User: A methionine lies amid the largely nonpolar site on this target, the Transposase InsH N-terminal domain-containing protein from the PVC group.

The target sequence is MMTKFDASKPIQGNLFKVMLRDIVSPEHGLVRLGNALDWGRFEEALAPVYCADNGRPSIPVRTMVGLALLKDMFGLSDQEVLDNWCKDPYWQYFCGGVFFEHEPPTDQSAMSRWRKRAGESGAMDMIKETLASIGAQTFVRAHSRTGKEMP

The starting minibinder, 91 residues long, is SSSKIAFERLRRLIKNADMSDEDKEKLLDLIDQIEEAKEEGDKEKAIELRKEAAKVIAEASNNPDFEFLKMILMLKLAMSLGDFISDEFEN

Structure prediction before any mutation:
């Protein structure tokens, strides 16, 4: 029998947790990018990398891929990525967060091990191919106001 | 050749973006310098030029609908550098 309730945990903490979806702007670039990416394809590509541990939960693919993308997009160290993630609800949303969290979702050692395993698996080539197509799937030209290429 | 393709895709996106011609010219010049630094193996220069390019992208705003474009450009800039400037510990 597991007693999960801990009387020392305040109920107010759970009642006051902020859902990221309710505070991020849908027009923010990271929100739109996070909604446009096919995270399911990344999950499929990385499935071989994610071996089942004996009862230990795996860090979600969206979280690890999201951190790696943010690291590369902003040219940051692993520690800088984790520090910024803790400060920014848009980074947490991009990485698949539901509630605003004050603790990093992983550590520098786990990020390093993940990159090595993902690189060795060949999954990174499929991820890069998916990312390469995203500009072709969206209209990055604002020709709608000129009327020249309107459907 | 994979690197060249990534830089050409980035240039195409910049040329077609709805931003001022001044910002486009500045970005394309920075992209040329970034590619040169990568070919020369100069990681430190590539990192600094990337930061400058990211600032131009972040400040470019000819249309309030461009926040998504900014993120796409940032992503494509990152893909152009690939693993060249990635660092497990510090940049």
């Amino acid at each position: 029998m597991m007693t999960k309730f801990d009387a020392s945990k305040p109920i107010q903490g759970n009642l006051f947790k902020v859902m990221l979806r309710d505070i991020v702007s849908p027009e923010h670039g990271l929100v739109r990018l996070g909604n446009a990416l096919d995270w399911g394809r990344f999950e499929e590509a990385l499935a071989p990398v994610y071996c089942a541990d004996n009862g230990r939960p795996s860090i979600p693919v969206r979280t690890m891929v999201g951190l790696a993308l943010l690291k590369d997009m902003f040219g940051l160290s692993d520690q800088e990525v984790l520090d910024n993630w803790c400060k920014d609800p848009y980074w947490q949303y991009f990485c698949g967060g539901v509630f605003f969290e004050h603790e990093p979702p992983t550590d520098q050692s786990a990020m390093s091990r993940w990159r090595k395993r993902a690189g060795e698996s060949g999954a990174m080539d499929m991820i890069k191919e998916t990312l390469a197509s995203i500009g072709a799937q969206t209209f990055v030209r604002a020709h709608s106001r000129t009327g020249k290429e309107m459907p | 050749s994979s690197s060249k393709i990534a830089f050409e895709r980035l240039r195409r996106l910049i040329k077609n973006a709805d931003m001022s011609d001044e910002d486009k010219e500045k970005l394309l010049d920075l992209i040329d310098q970034i590619e040169e630094a990568k070919e020369e193996g100069d990681k430190e220069k590539a990192i600094e030029l990337r930061k400058e390019a990211a600032k131009v992208i972040a400040e470019a705003s000819n249309n309030p609908d461009f926040e998504f474009l900014k993120m796409i450009l940032m992503l494509k800039l990152a893909m152009s550098l690939g693993d060249f400037i990635s660092d497990e510990f510090e940049n």

How do they meet?

Advisor: All structures and outcomes here are computed predictions, not measurements. That methionine, target M73, meets binder M74 and L75 on helix 4. Along the same helix, binder F68 and M71 cover the target's L30 and L33 patch, while I72 and M79 reach target I134 and L131, respectively. From helix 3, binder R50 hydrogen-bonds to the backbone of target D72.

User: What does the binder edit F89L do?

Advisor: It outperforms the start in silico and becomes the incumbent. In the binder's tail, F89 only grazes target S77 and D78, whereas L89 rests on target G75 and makes a backbone hydrogen bond to target K71. The smaller side chain may let the tail settle closer in this design.

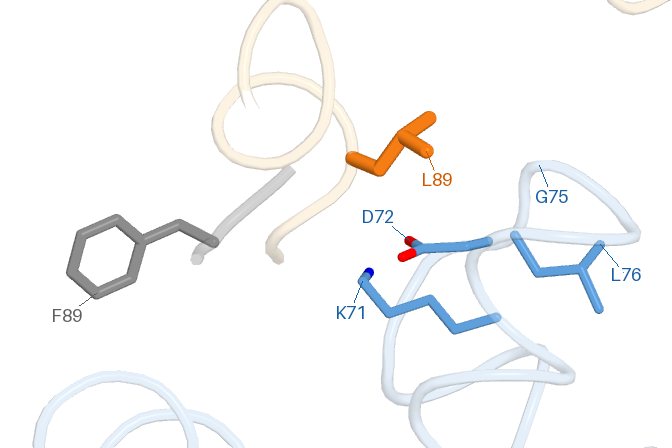
F89L near target K71 and G75, with the old binder overlaid on the new pose, the old side chain gray, the new one orange and target residues blue. These views use one predicted model apiece and draw its polar contacts as dashes; the text follows the consensus of the predictions, so the two can differ.

User: What about R50A, E67Y, F68L and L89F?

Advisor: This candidate is far inferior by the score and has no reliable pose. Alanine cannot make R50's bond to target D72, and leucine offers less surface than F68 to target R32, L33 and T138. Either could matter, as could the bulkier residue at 67 or the reverted tail.

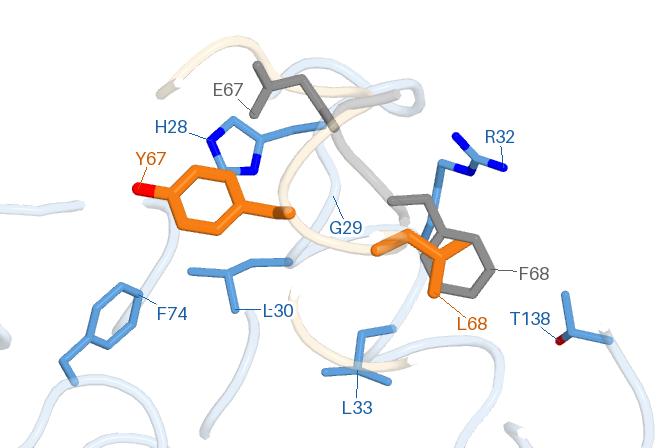
F68L and E67Y beside target G29, R32 and L33.

User: And M74L, A78Y and S86H?

Advisor: The predicted effect is strongly negative, leaving the binder's placement uncertain. In the incumbent, M74 lies against target M73 and F74, A78 sits on target D72, and S86 skims it from the tail. A branched leucine or a large tyrosine may crowd this region.

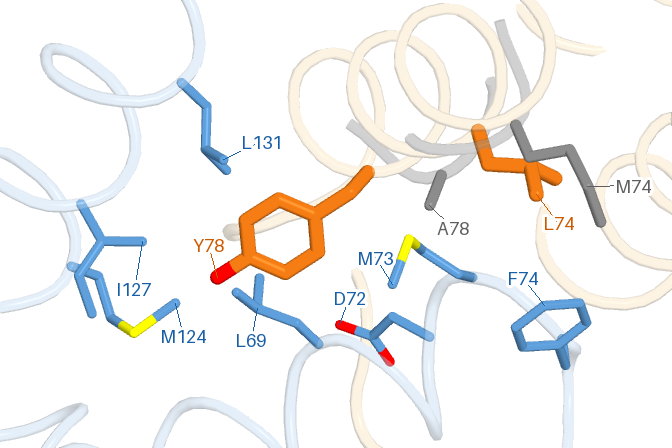
A78Y and M74L near target D72, M73 and F74.

User: How do R12L, L69V and I72F fare?

Advisor: They underperform the incumbent in silico. Binder position 12 keeps its contact with target P151, V69 newly reaches target F139 and H143, and F72 meets target I134 and F139 where I72 only brushed target L33 and T138. These added contacts do not explain the decline.

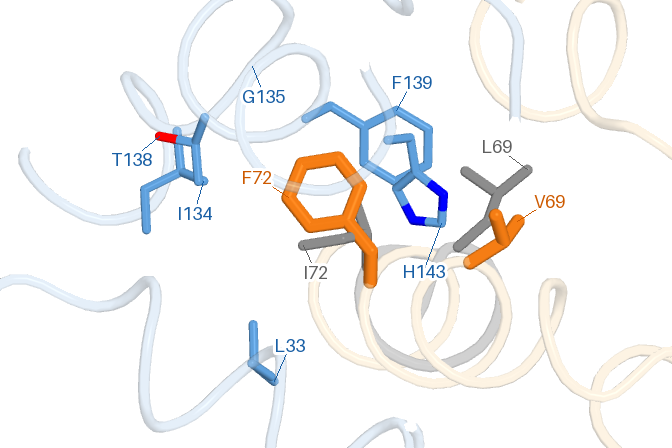
I72F and L69V with target I134, F139 and H143.

User: What comes of D18A, F68M, M71F and K76A?

Advisor: They are expected to enhance affinity greatly, and all carry forward. Binder F71 keeps methionine's contacts with target G29, L30 and M73 and adds target H28 and F74, so its ring plausibly fills this patch better. M68 retains phenylalanine's partners, A18 stays clear of the interface, and A76 gives up hydrogen bonds to the backbone of target L131 and A132. Salt bridges also appear, from binder R9 to target E129 and binder D65 to target R32. No edit can take the credit alone.

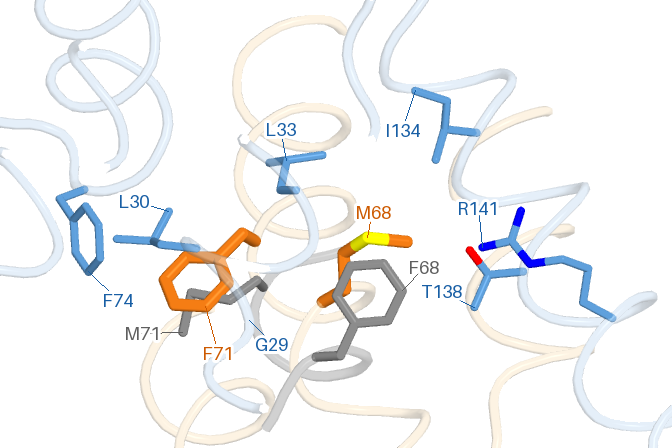
M71F and F68M among target G29, L30, L33 and F74.

User: What if M68F, M79L and L89F come next?

Advisor: The candidate underperforms by a wide margin in silico. Binder positions 68 and 89 keep their partners, but L79 retains only target K128, losing E129. Binder I72 also leaves target L33, and L75 leaves target K128, which suggests looser packing along helix 4.

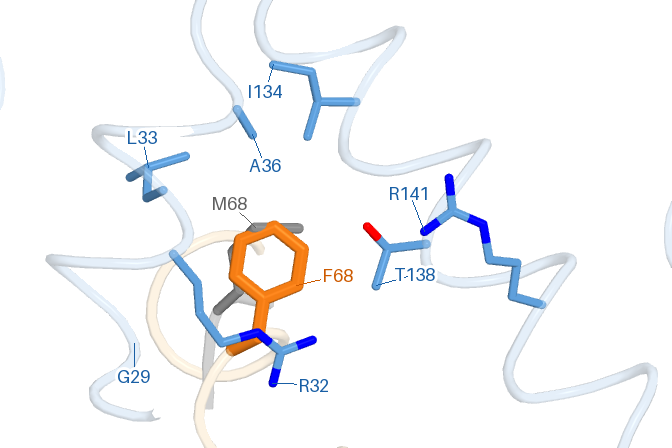
M68F beside target R32, L33 and T138.

User: How about L13E, I72A, L89I and E90Q?

Advisor: A large reduction in affinity is expected. Binder I72 nestles against target L33, I134 and G135, while alanine only skims target L131 and G135. E13 puts a charge near nonpolar target A132 and A136. In the tail, I89 keeps leucine's contacts, and Q90 trades a salt bridge with target R115 for backbone hydrogen bonds. Lost packing at 72 is a plausible cost.

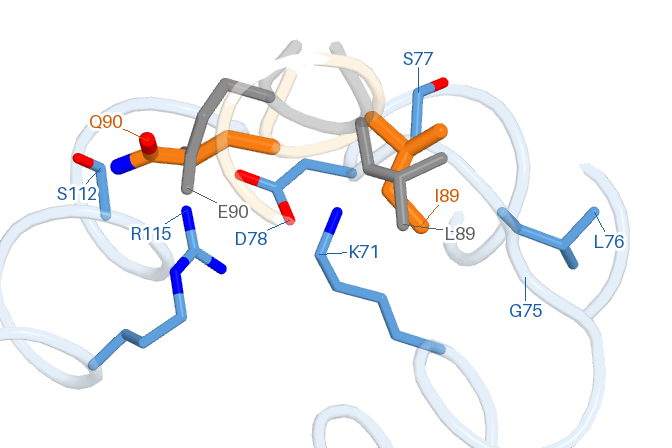
L89I and E90Q near target K71, D78 and R115.

User: And R9L, M68H, I72A and E90N?

Advisor: Their predicted effect is sharply negative, with no dependable pose. The edits remove the charges that pair binder R9 with target E129 and binder E90 with target R115. They also shrink position 72 and bring polar histidine toward target L33, so several causes are possible.

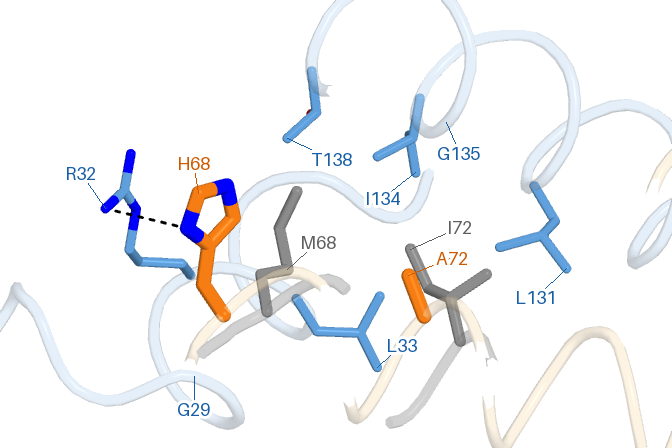
M68H and I72A near target L33, I134 and T138.

User: What does L69K do by itself?

Advisor: It is inferior to the incumbent by the score. Leucine on helix 4 lies against target G135, while lysine only brushes target T138. Binder D65 also loses its salt bridges to target R32 and R145, and F71 parts from target H28. A compact nonpolar side chain seems to suit this spot better than a long, charged one.

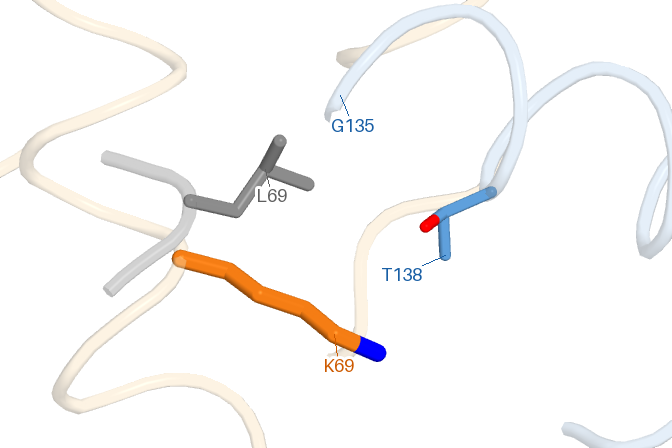
L69K next to target G135 and T138.

User: What of R50L, M68Y and N91F?

Advisor: They fall far short in silico, and no trustworthy pose emerges. Leucine cannot replace R50's hydrogen bond to target D72, and tyrosine may be too bulky or polar where M68 meets target L33. The tail's N91, which has a backbone hydrogen bond to target S77, changes too.

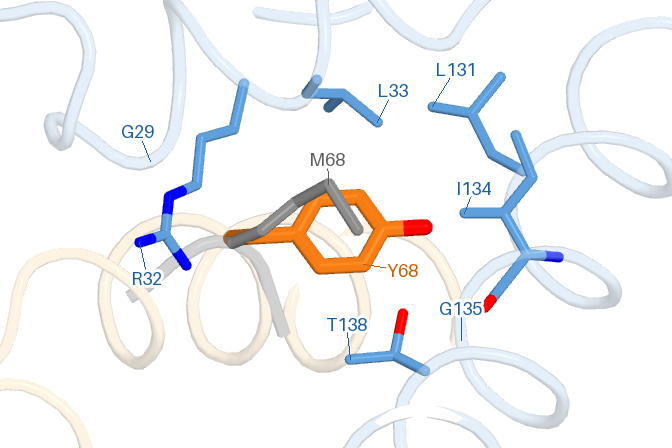
M68Y near target R32, L33 and T138, with the variant overlaid on the earlier design's pose.

User: How does a candidate with L73I, E88K and L89F compare?

Advisor: It is superior by the score and becomes the incumbent. Binder positions 73 and 88 have no lasting target contact before or after, and F89 gives up leucine's contacts with target K71 and G75. Binder E90 no longer sits near the like charge of target D78, which may help, but the contacts leave the gain largely unexplained. The earlier advantage of L89 appears to depend on context.

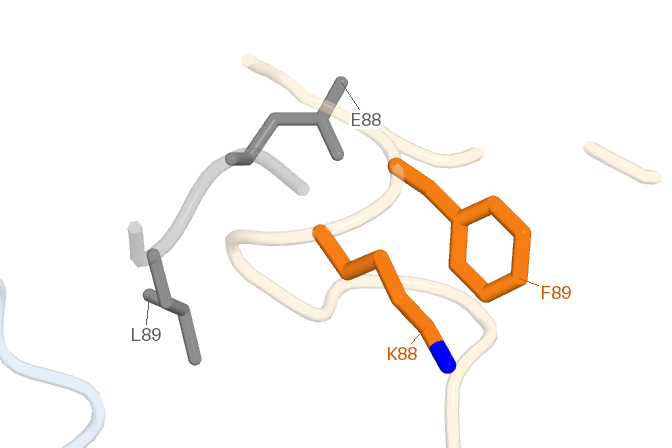
L89F and E88K, with the old binder overlaid on the new pose and no target residue close enough to draw.

User: What happens with N16L, K24P, R50K and F71L?

Advisor: These are expected to reduce affinity substantially. Binder L71 loses the ring's reach to target H28 and F74, and K50 only grazes target D72 and G75, without arginine's hydrogen bond. L16 still meets target F139. P24 makes no target contact, though proline could disturb helix 2.

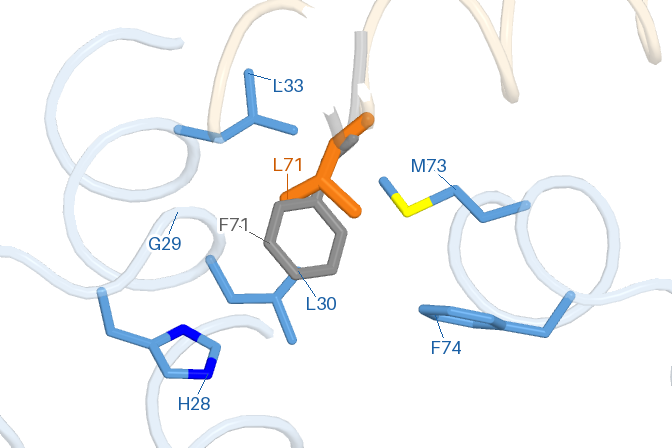
F71L with target H28, L30, M73 and F74.

User: And A18D, N62G and L69K?

Advisor: The predicted effect is negative. Binder loop positions 18 and 62 stay off the target, and this time K69 keeps contact with target G135. The pose shifts, however: binder K88 gains a salt bridge to target D72, while R9 loses its own to target E129. The loop edits may contribute, though L69K is unfavorable alone as well.

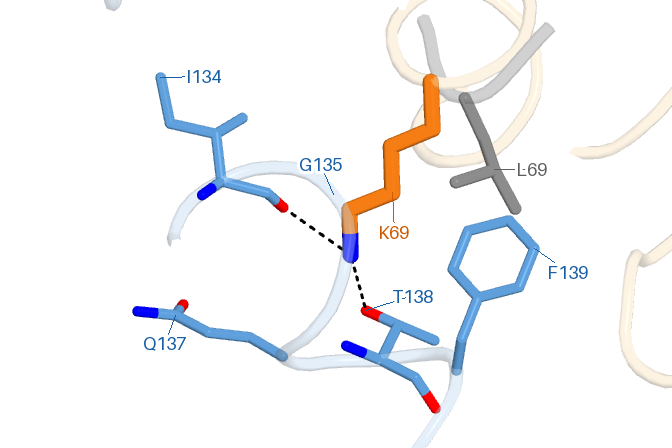
L69K beside target I134, G135 and T138.

User: What about K24R, F71W, L75Y and A78I?

Advisor: The candidate is markedly inferior by the score, with its docking unresolved. In the incumbent, binder L75 nests among target L69, M73, K128 and L131, with F71 and A78 in contact on either side. Enlarging all three may overfill that face of helix 4.

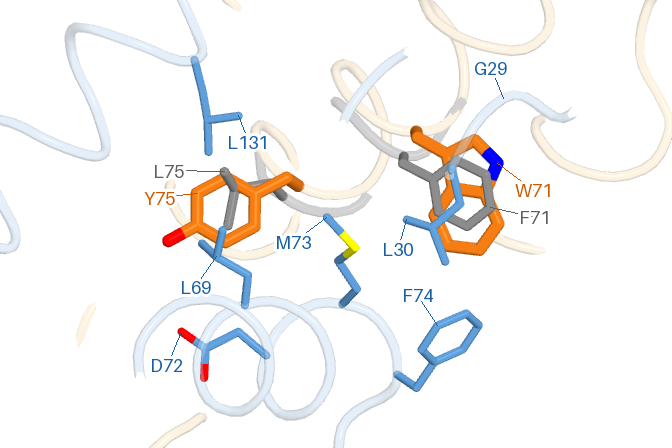
F71W and L75Y near target L30, M73 and L131.

User: How do K24T, R50Y, P64E and M74F turn out?

Advisor: They underperform heavily in silico and yield no credible pose. Binder R50's bond to target D72 and P64's backbone bond to target R32 are both at stake. A rigid ring may also fit poorly where flexible M74 lies against target M73 and F74.

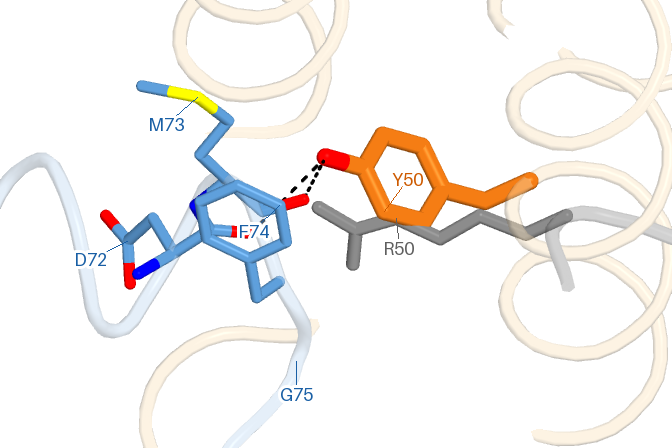
R50Y near target D72, M73 and G75.

User: And N16A, F71L, M74I and D87N?

Advisor: Affinity is expected to drop steeply, and the pose is indeterminate. Binder F71 and M74 share target M73 and F74 as partners, so replacing both with branched aliphatic residues may undo that fit. Alanine also offers less than N16 to target F139.

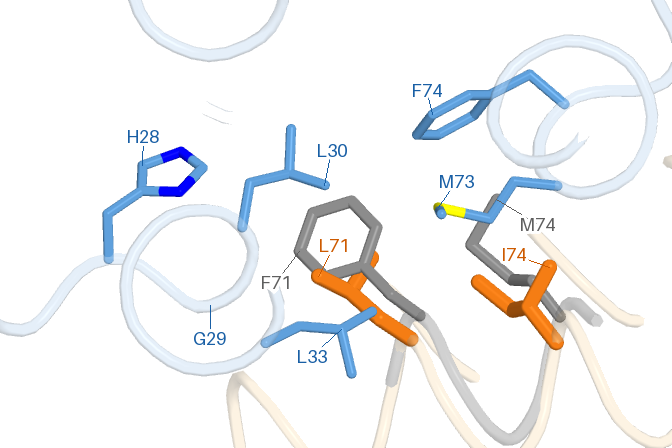
F71L and M74I around target L30, M73 and F74.

User: What results from A18E, E67D, F71P and L75E?

Advisor: The predicted effect is heavily negative, with no well-defined complex. Proline removes F71's ring and probably distorts helix 4, while glutamate would bury a charge where L75 meets target M73 and L131. Binder positions 18 and 67 have little or no target contact to lose.

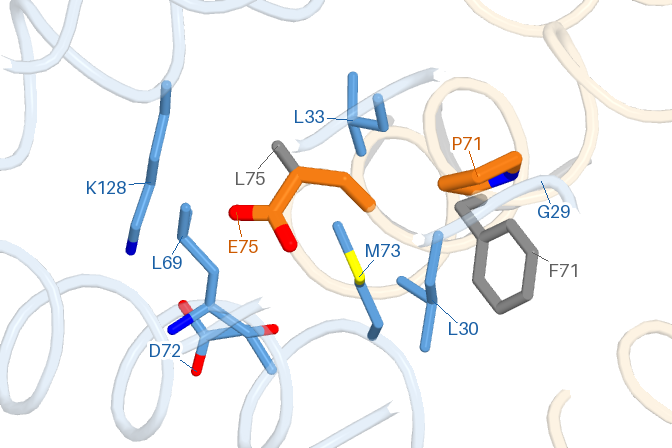
L75E and F71P near target L30, L69 and M73, with the variant overlaid on the earlier design's pose.

User: What do R9Y, N16W, K24I and M79H do?

Advisor: This candidate is much inferior by the score. On helix 1, W16 extends beyond asparagine's partner, target F139, to target H143, K148, E149 and P151. But Y9 loses the salt bridge to target E129, H79 loses contact with that same residue, and the pose shifts. Extra contact at the rim apparently fails to compensate.

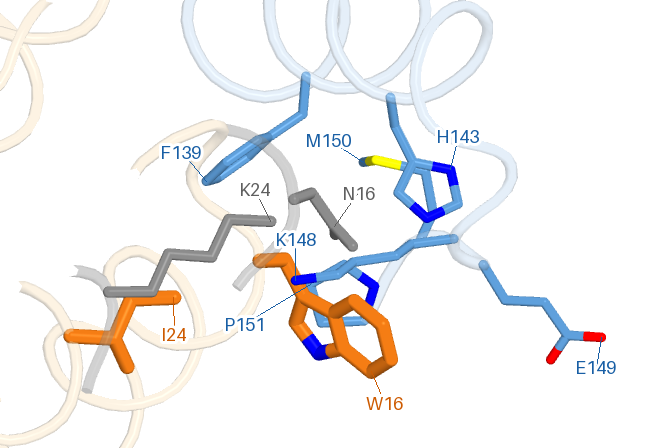
N16W and K24I, with target F139, H143 and P151.

User: Which design is best overall?

Advisor: The incumbent, which far outperforms the start in silico and has a confidently predicted interface. It carries D18A, F68M, M71F, L73I, K76A and E88K, with position 89 back to phenylalanine.

Its sequence is SSSKIAFERLRRLIKNAAMSDEDKEKLLDLIDQIEEAKEEGDKEKAIELRKEAAKVIAEASNNPDFEMLKFIIMLALAMSLGDFISDKFEN

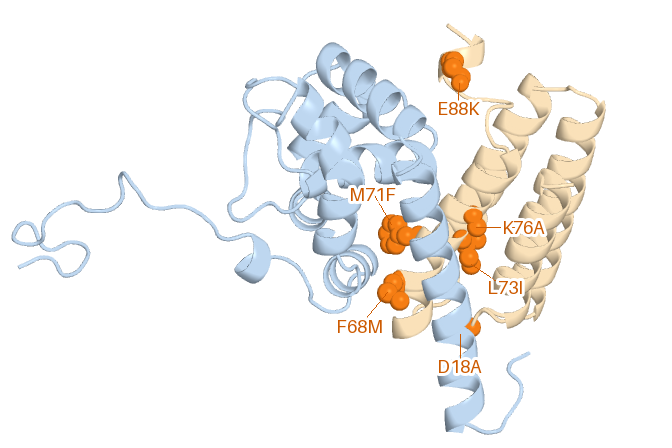
The final complex, with the target pale blue, the binder pale orange and side chains that differ from the start as orange spheres.

User: What does this target want from a binder?

Advisor: The predictions favor a closely fitted, nonpolar face on helix 4. That means phenylalanine at binder position 71 spanning target L30, M73 and F74, methionines at 68, 74 and 79, aliphatic side chains at 69, 72 and 75, and a small alanine at 78. Around this core, they favor binder R50 bonding to the backbone of target D72, with binder R9 and D65 pairing with target E129 and R32.

They disfavor charge or proline in that face, shrinking 71 or 72, enlarging 75 or 78, and trading established polar contacts for extra bulk at the rim. Only F89L and L69K are assessed alone, so the other preferences are inferences from grouped edits.